Scientist: This site on the bacterial ribonuclease VapC mixes greasy side chains with acids and arginines. How does a 63-residue minibinder cover the hydrophobic surface while accommodating those charges?

The target is: MVLVDTSIWIDFLQHPASQHADRLEDLIREHNRATVCGIILQEVLQGIRDRRSYTAAKERLTNLPYLDMNMQVYLEAASLYRSLRAQGITVPSADTSIAALAILNRIPLYTRDRHFGVIAELGGLVLYS

The starting binder is: MSSKEKFRAEKEAILAKVKEYKKARKDDDDDDDDDDEDDELINFLAGLIIFSLILAYAVYFNQ

Folding the sequences together gives this model.
């Protein structure tokens, strides 16, 4: 299983011929290995203005494996955020929550957002290559 | 032909039809300047069609 971040979903939907789109397609097609979480669903869907496109994207994204947040994920996210702040680095709290989810589920995160590279330097987070 | 090769051929056919549709629309002399937003929407709809195709393959392959 691979947790697929918002940046990859947007690239796939806007540029389906791209290299990242090809890699995501292989993850889904071969063994349905792409998973989402609530924050990622929200971030992808909230940016879609056209009603028909919104409904179609929602139907497709909700057919994927889904990872739910719980108290332990948010406690880990808070710890990650505090560790980065101690080094003078601030990232969005949504990013630490997504990273914590991947860490606690022991799966790699597929992303183009460089914030996750910084988070991965703390250890624990594996980025999908 | 493998599942991967079949999917790629179908994806390429979809993208080729999208390109042909955009070209046919651009060849209309009446209004060229306002089509860029429509082109972005067409790309997005193509992405959604490809997404549906992949999901169908995932269900079939995982049986």
């Amino acid at each position: 299983m691979v947790l697929v971040d918002t940046s990859i979903w947007i690239d796939f939907l806007q540029h389906p011929a791209s290299q990242h789109a090809d890699r995501l397609e292989d993850l889904i097609r071969e063994h349905n290995r792409a998973t989402v979480c609530g924050i990622i669903l929200q971030e992808v869907l909230q940016g879609i203005r056209d009603r028909r496109s919104y409904t179609a994207a929602k139907e497709r994204l909700t057919n994927l494996p889904y990872l739910d947040m719980n108290m332990q994920v948010y406690l880990e996210a808070a710890s990650l955020y505090r560790s980065l702040r101690a080094q003078g680095i601030t990232v969005p709290s949504a990013d630490t929550s997504i990273a914590a989810l991947a860490i606690l589920n022991r799966i790699p995160l597929y992303t183009r957002d460089r914030h996750f590279g910084v988070i991965a330097e703390l250890g624990g987070l594996v980025l999908y290559s | 032909m493998s599942s991967k090769e079949k999917f790629r051929a179908e994806k390429e056919a979809i993208l080729a039809k999208v390109k042909e549709y955009k070209k046919a629309r651009k060849d209309d002399d009446d209004d060229d300047d306002d089509d860029d937003e429509d082109d972005e929407l067409i790309n997005f709809l193509a992405g959604l069609i490809i997404f549906s195709l992949i999901l169908a393959y995932a269900v079939y392959f995982n049986q």

Colleague: Its second helix covers the target's Trp9, Phe12, Leu13 and Ile28, while its first meets Asp22, Glu25 and Asp26. All structures and binding changes here are computed predictions, not measurements. Each mutant is compared with the template, the best design so far.

Scientist: Binder Asn43 grazes the target's Leu13, Gln14 and Pro16. Would N43T strengthen binding?

Colleague: Yes, it's predicted to, and the swap joins the template. Thr43 rests against Pro16, probably because its methyl group suits that nonpolar ring.

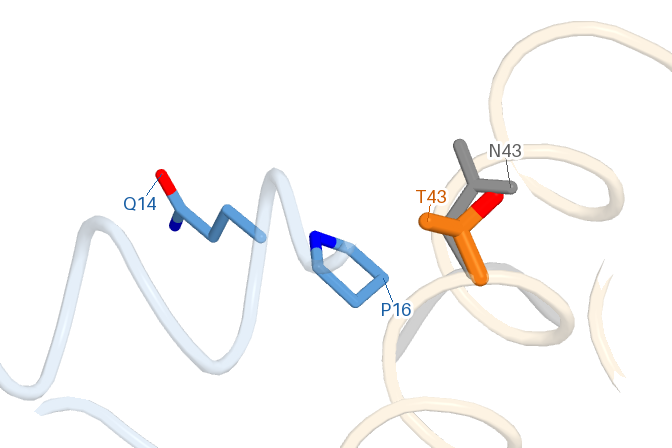
N43T near the target's Gln14 and Pro16, with the old side chain gray, the new one orange and target residues blue. These views use one predicted model apiece and draw its polar contacts as dashes; the text goes by what most predictions agree on, which may be fewer bonds.

Scientist: Binder Phe51 sits among the target's Trp9, Phe12, Arg60, Leu61 and Leu64. Is F51S an improvement or a regression?

Colleague: A large predicted regression, with no reliable placement for the binder. Small, polar serine presumably leaves that hydrophobic pocket unfilled.

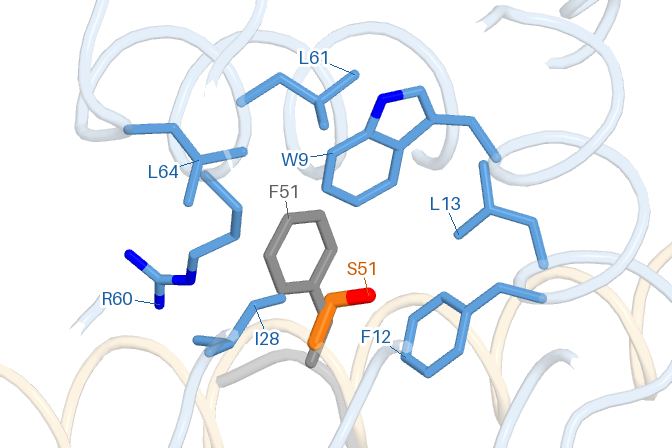
F51S among the target's Trp9, Phe12, Leu61 and Leu64.

Scientist: Binder Lys11 forms salt bridges with the target's Asp22 and Glu25 and hydrogen-bonds to Pro16's backbone. K11H: gain, loss or wash?

Colleague: A heavy predicted loss, and the pose becomes uncertain. Histidine is shorter and mostly neutral, so it probably can't bridge those acids.

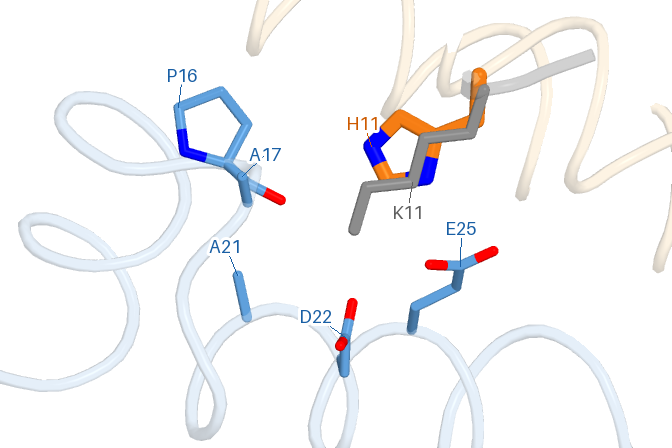
K11H near the target's Pro16, Asp22 and Glu25.

Scientist: Binder Val18 has no consistent target contact. Is binding better after V18A?

Colleague: Better, in the prediction, so it's kept. Ala18 has no steady contact either, but binder Ile50 now meets the target's Glu25, and binder Asn62 hydrogen-bonds to target Arg29's backbone. The helices may settle differently, though the contacts don't show why.

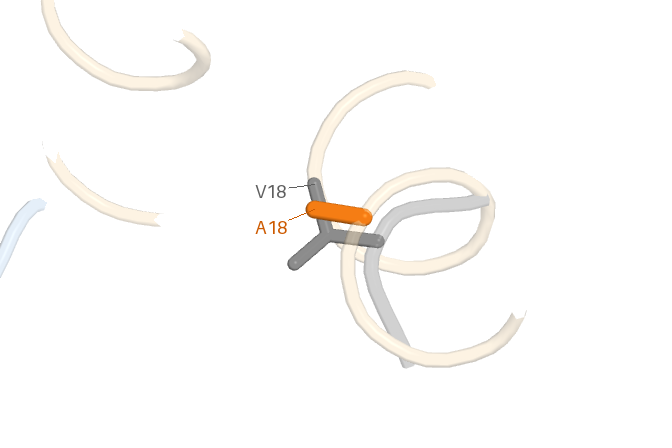
V18A, with no target residue close enough to draw.

Scientist: Binder Leu15 lies against the target's Pro16 and Ala17. Does L15M at least match the template?

Colleague: Yes, predicted binding is about equal, and leucine stays. Met15 holds only Pro16, and binder Asn62 loses its hydrogen bonds to the target's backbone, apparently at little cost.

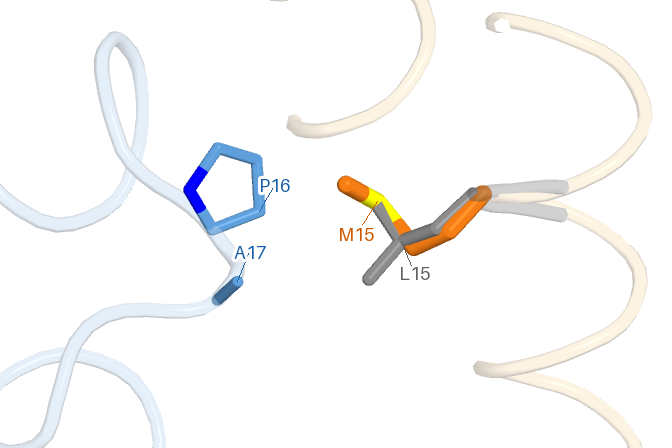
L15M beside the target's Pro16 and Ala17.

Scientist: Binder Gly47 only brushes the target's Phe12, Leu13 and Pro16. Does G47L give the target a stronger partner?

Colleague: No, a far weaker one is predicted, without a dependable pose. Leucine is probably too bulky where the helix runs so close.

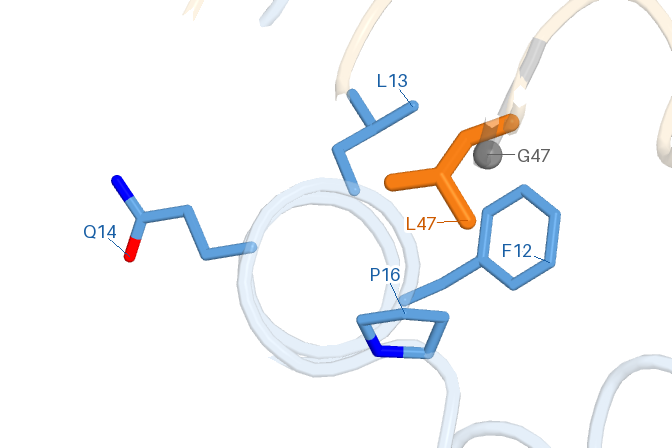
G47L facing the target's Phe12, Leu13 and Pro16.

Scientist: Binder Leu15 touches the target's Pro16 and Ala17, and binder Phe51 fills the hydrophobic pocket. Would L15Y with F51W strengthen binding?

Colleague: No, it's predicted to weaken sharply, with no trustworthy arrangement. Either larger ring might crowd its site, but the pair can't tell us which.

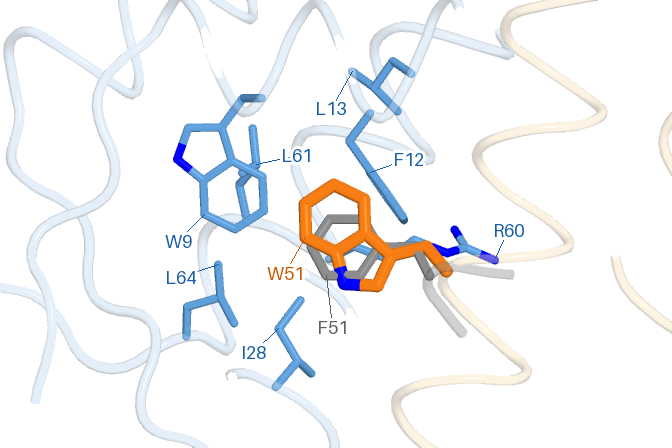
F51W among the target's Trp9, Phe12, Leu61 and Leu64.

Scientist: Binder Lys4 pairs with the target's Asp26 and lies against the like-charged Arg29. Binder Phe7 covers Glu25 and Arg29. Is K4N with F7R an improvement or a regression?

Colleague: A severe predicted regression, and the docking is unsettled. Losing the salt bridge could matter, as could replacing the ring with a positive charge near the target's Arg29.

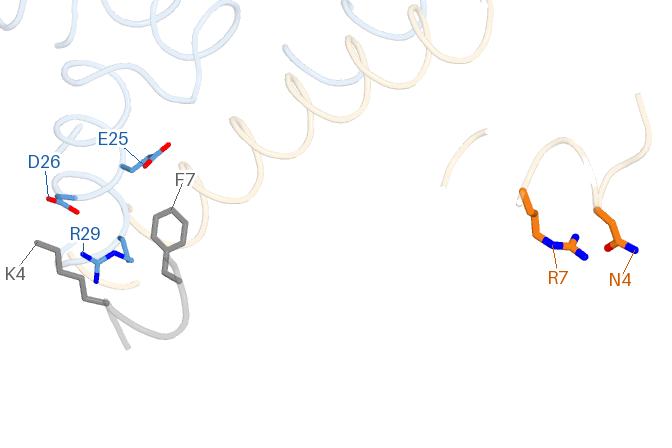
K4N and F7R, laid onto the template's pose, near the target's Glu25, Asp26 and Arg29.

Scientist: Binder Lys4 has that Asp26 bridge, and binder Ser52 hydrogen-bonds to the target's Arg60. K4H with S52D: gain, loss or wash?

Colleague: A predicted loss. His4 hydrogen-bonds to the target's Arg29 but drops Asp26, and binder Asn62 loses its bond to Arg29's backbone. Binder Asp52 gains a salt bridge to Arg60, and binder Arg8 one to Glu25. The new pairs seemingly don't compensate, though neither swap can be blamed alone.

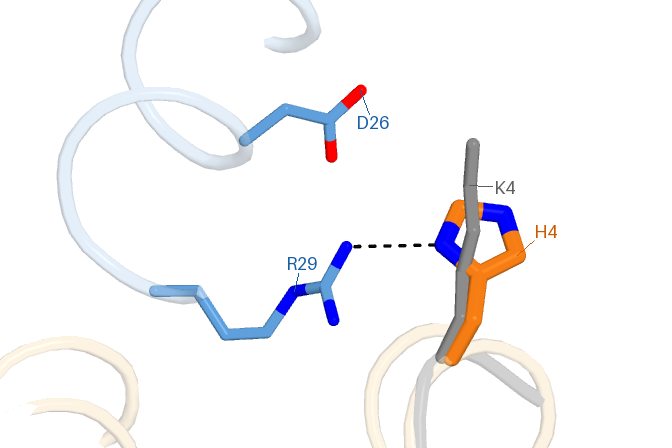
K4H beside the target's Asp26 and Arg29.

Scientist: Back to binder Gly47, skimming the target's Phe12, Leu13 and Pro16. Is binding better after G47A?

Colleague: Yes, it's predicted to be, and alanine enters the template. Ala47 nestles against Leu13 and Pro16, although binder Asn62 loses its bonds to the target's backbone. A methyl likely fills a gap too small for leucine, and alanine also favors a helix.

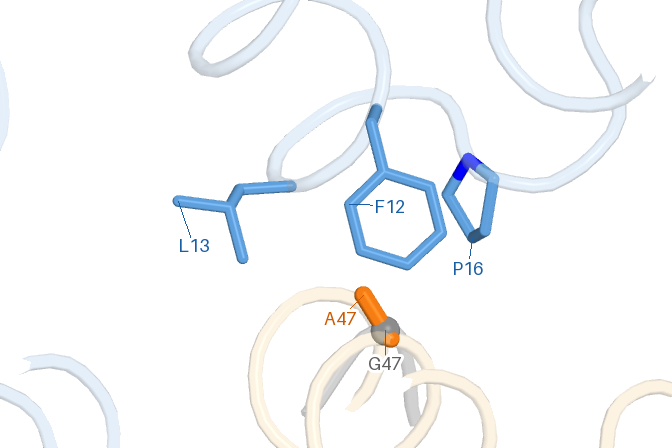
G47A facing the target's Phe12, Leu13 and Pro16.

Scientist: Binder Thr43 rests against the target's Pro16. Is T43G at least as good as the template?

Colleague: No, its predicted binding falls short. Gly43 only skims the target's Leu13 and Pro16. As with asparagine, loose contact with the proline may be the drawback.

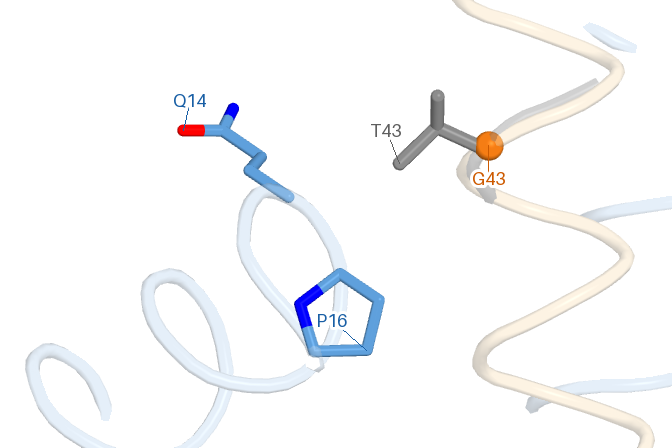
T43G near the target's Gln14 and Pro16.

Scientist: Binder Ser3 hardly reaches the target's Arg29. Does S3T make a stronger partner?

Colleague: No, an equivalent one in the prediction, so serine stays. Thr3 has no lasting contact, suggesting this position contributes little.

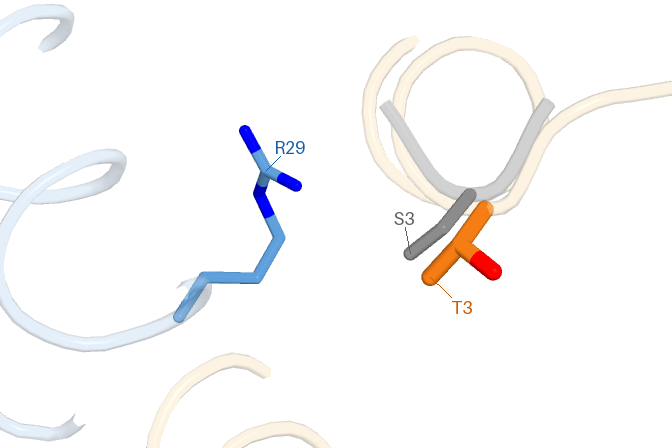
S3T near the target's Arg29.

Scientist: Binder Phe44 touches the target's Leu13, Ile48 and Ser53, while binder Ile54 touches Glu25, Ile28 and Arg29. Would F44I with I54F strengthen binding?

Colleague: No, it's expected to weaken. Ile44 keeps only Leu13, and Phe54 only Glu25. Binder Thr43, Ala47 and Leu48 gain contacts, while binder Ile50 loses the target's Glu25. Perhaps one new residue is too short and the other too bulky, but their effects are entangled.

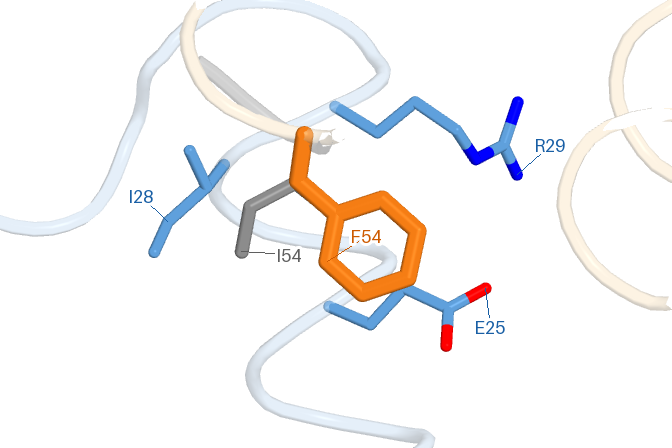
I54F beside the target's Glu25, Ile28 and Arg29.

Scientist: Binder Ile54 has those same neighbors, and binder Ala58 touches the target's Ile28 and Asn32. Is I54A with A58Q an improvement or a regression?

Colleague: A predicted improvement, and both are carried forward. Ala54 keeps only Ile28, while Gln58 lies along Arg29 and Asn32. Binder Phe51 and Leu55 now reach the target's Ile28, and binder Ala47 reaches Phe12. Less bulk at 54 may seat the helix closer while glutamine suits the polar rim, but the credit belongs to the pair.

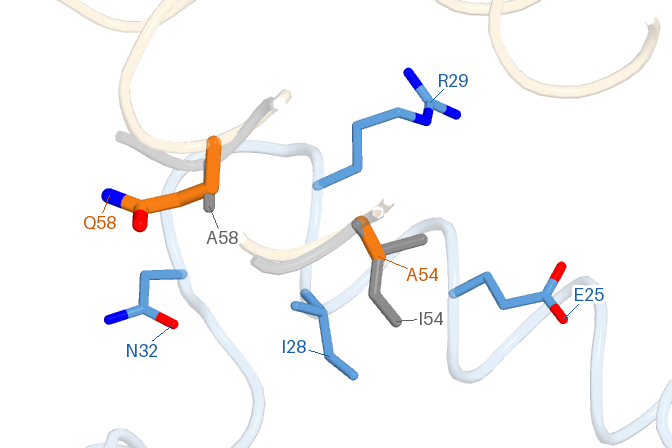
I54A and A58Q near the target's Glu25, Ile28, Arg29 and Asn32.

Scientist: Binder Phe51 now touches the target's Trp9, Phe12, Ile28, Arg60, Leu61 and Leu64. F51L: gain, loss or wash?

Colleague: A predicted wash, so phenylalanine stays. Leu51 retains only Trp9, Phe12 and Arg60, and binder Leu41 loses the target's Asp50. Given serine's result, the pocket seems to need hydrophobic bulk, though not necessarily a ring.

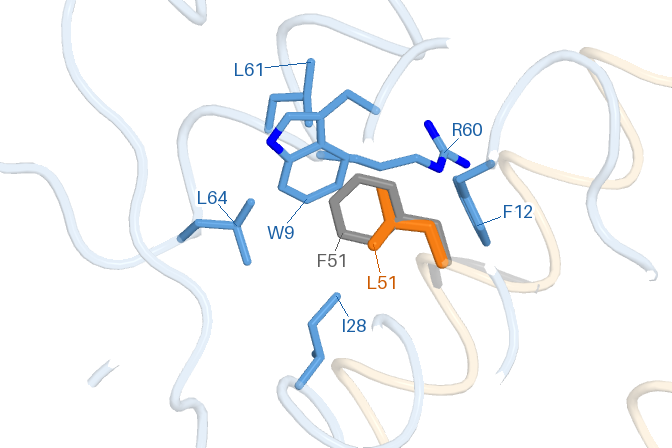
F51L among the target's Trp9, Phe12, Ile28 and Arg60.

Scientist: Binder Phe7 covers the target's Glu25 and Arg29. Is binding better after F7R alone?

Colleague: No, it's predicted to be much worse. Arg7 forms salt bridges with the target's Glu25 and Asp26 but sits against the positive Arg29. Despite new contacts along the second helix, binder Lys4 loses Asp26 and Arg29, and binder Leu15 loses Pro16. Arginine probably competes with Lys4 and repels the target's Arg29, so this swap might also explain the earlier K4N and F7R result.

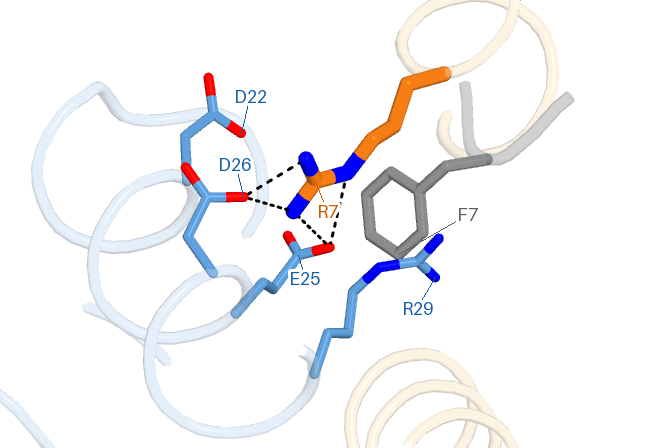
F7R near the target's Glu25, Asp26 and Arg29, with the old binder laid onto the new pose.

Scientist: Binder Phe51 occupies its pocket, and binder Ala54 touches the target's Ile28. Does F51Y with A54D at least match the template?

Colleague: No, it's predicted to fall far short, with no credible pose. Burying tyrosine's hydroxyl could be costly, as could putting an acid near the target's Ile28 and Glu25. The two can't be separated.

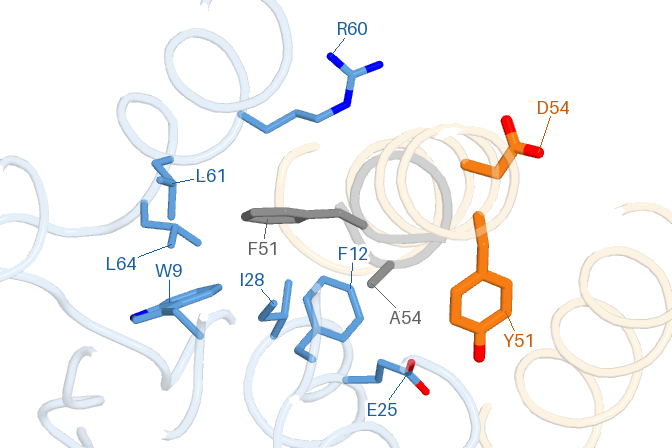
F51Y and A54D, laid onto the template's pose, near the target's Trp9, Phe12, Glu25 and Ile28.

Scientist: Which design is best overall?

Colleague: The one carrying V18A, N43T, G47A, I54A and A58Q. Its interface is confidently modelled, and its predicted binding is far better than the starting binder's.

Its sequence is: MSSKEKFRAEKEAILAKAKEYKKARKDDDDDDDDDDEDDELITFLAALIIFSLALAYQVYFNQ

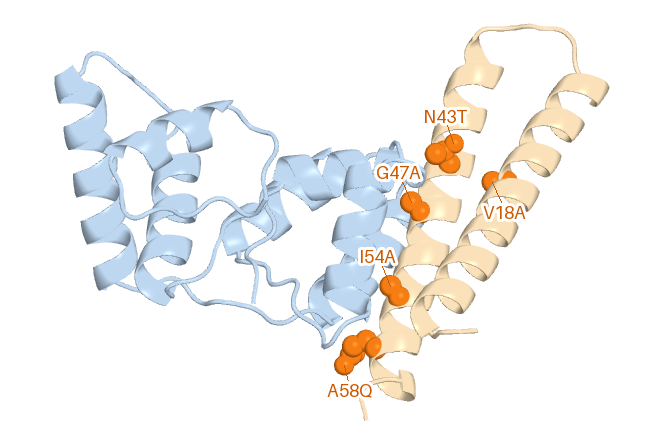
The final complex, target pale blue and binder pale orange, with side chains that differ from the start as orange spheres.

Scientist: So what does this target want from a binder?

Colleague: The predictions favor phenylalanine or leucine at binder position 51, against the target's Trp9 and Phe12, with binder Phe44 and Leu48 covering Leu13. Where the helix runs close, they favor alanine at 47 and threonine at 43, both against the target's Pro16, and the pairing of binder Ala54 with Gln58.

On the first helix, they favor Lys11 bridging the target's Asp22 and Glu25, and Phe7 lying across Glu25 and Arg29. Binder Lys4 and Arg8 also pair with the target's Asp26.

They disfavor serine at binder position 51, leucine at 47, glycine at 43, histidine at 11 and arginine at 7. Even new salt bridges can accompany weaker predicted binding when existing contacts are displaced.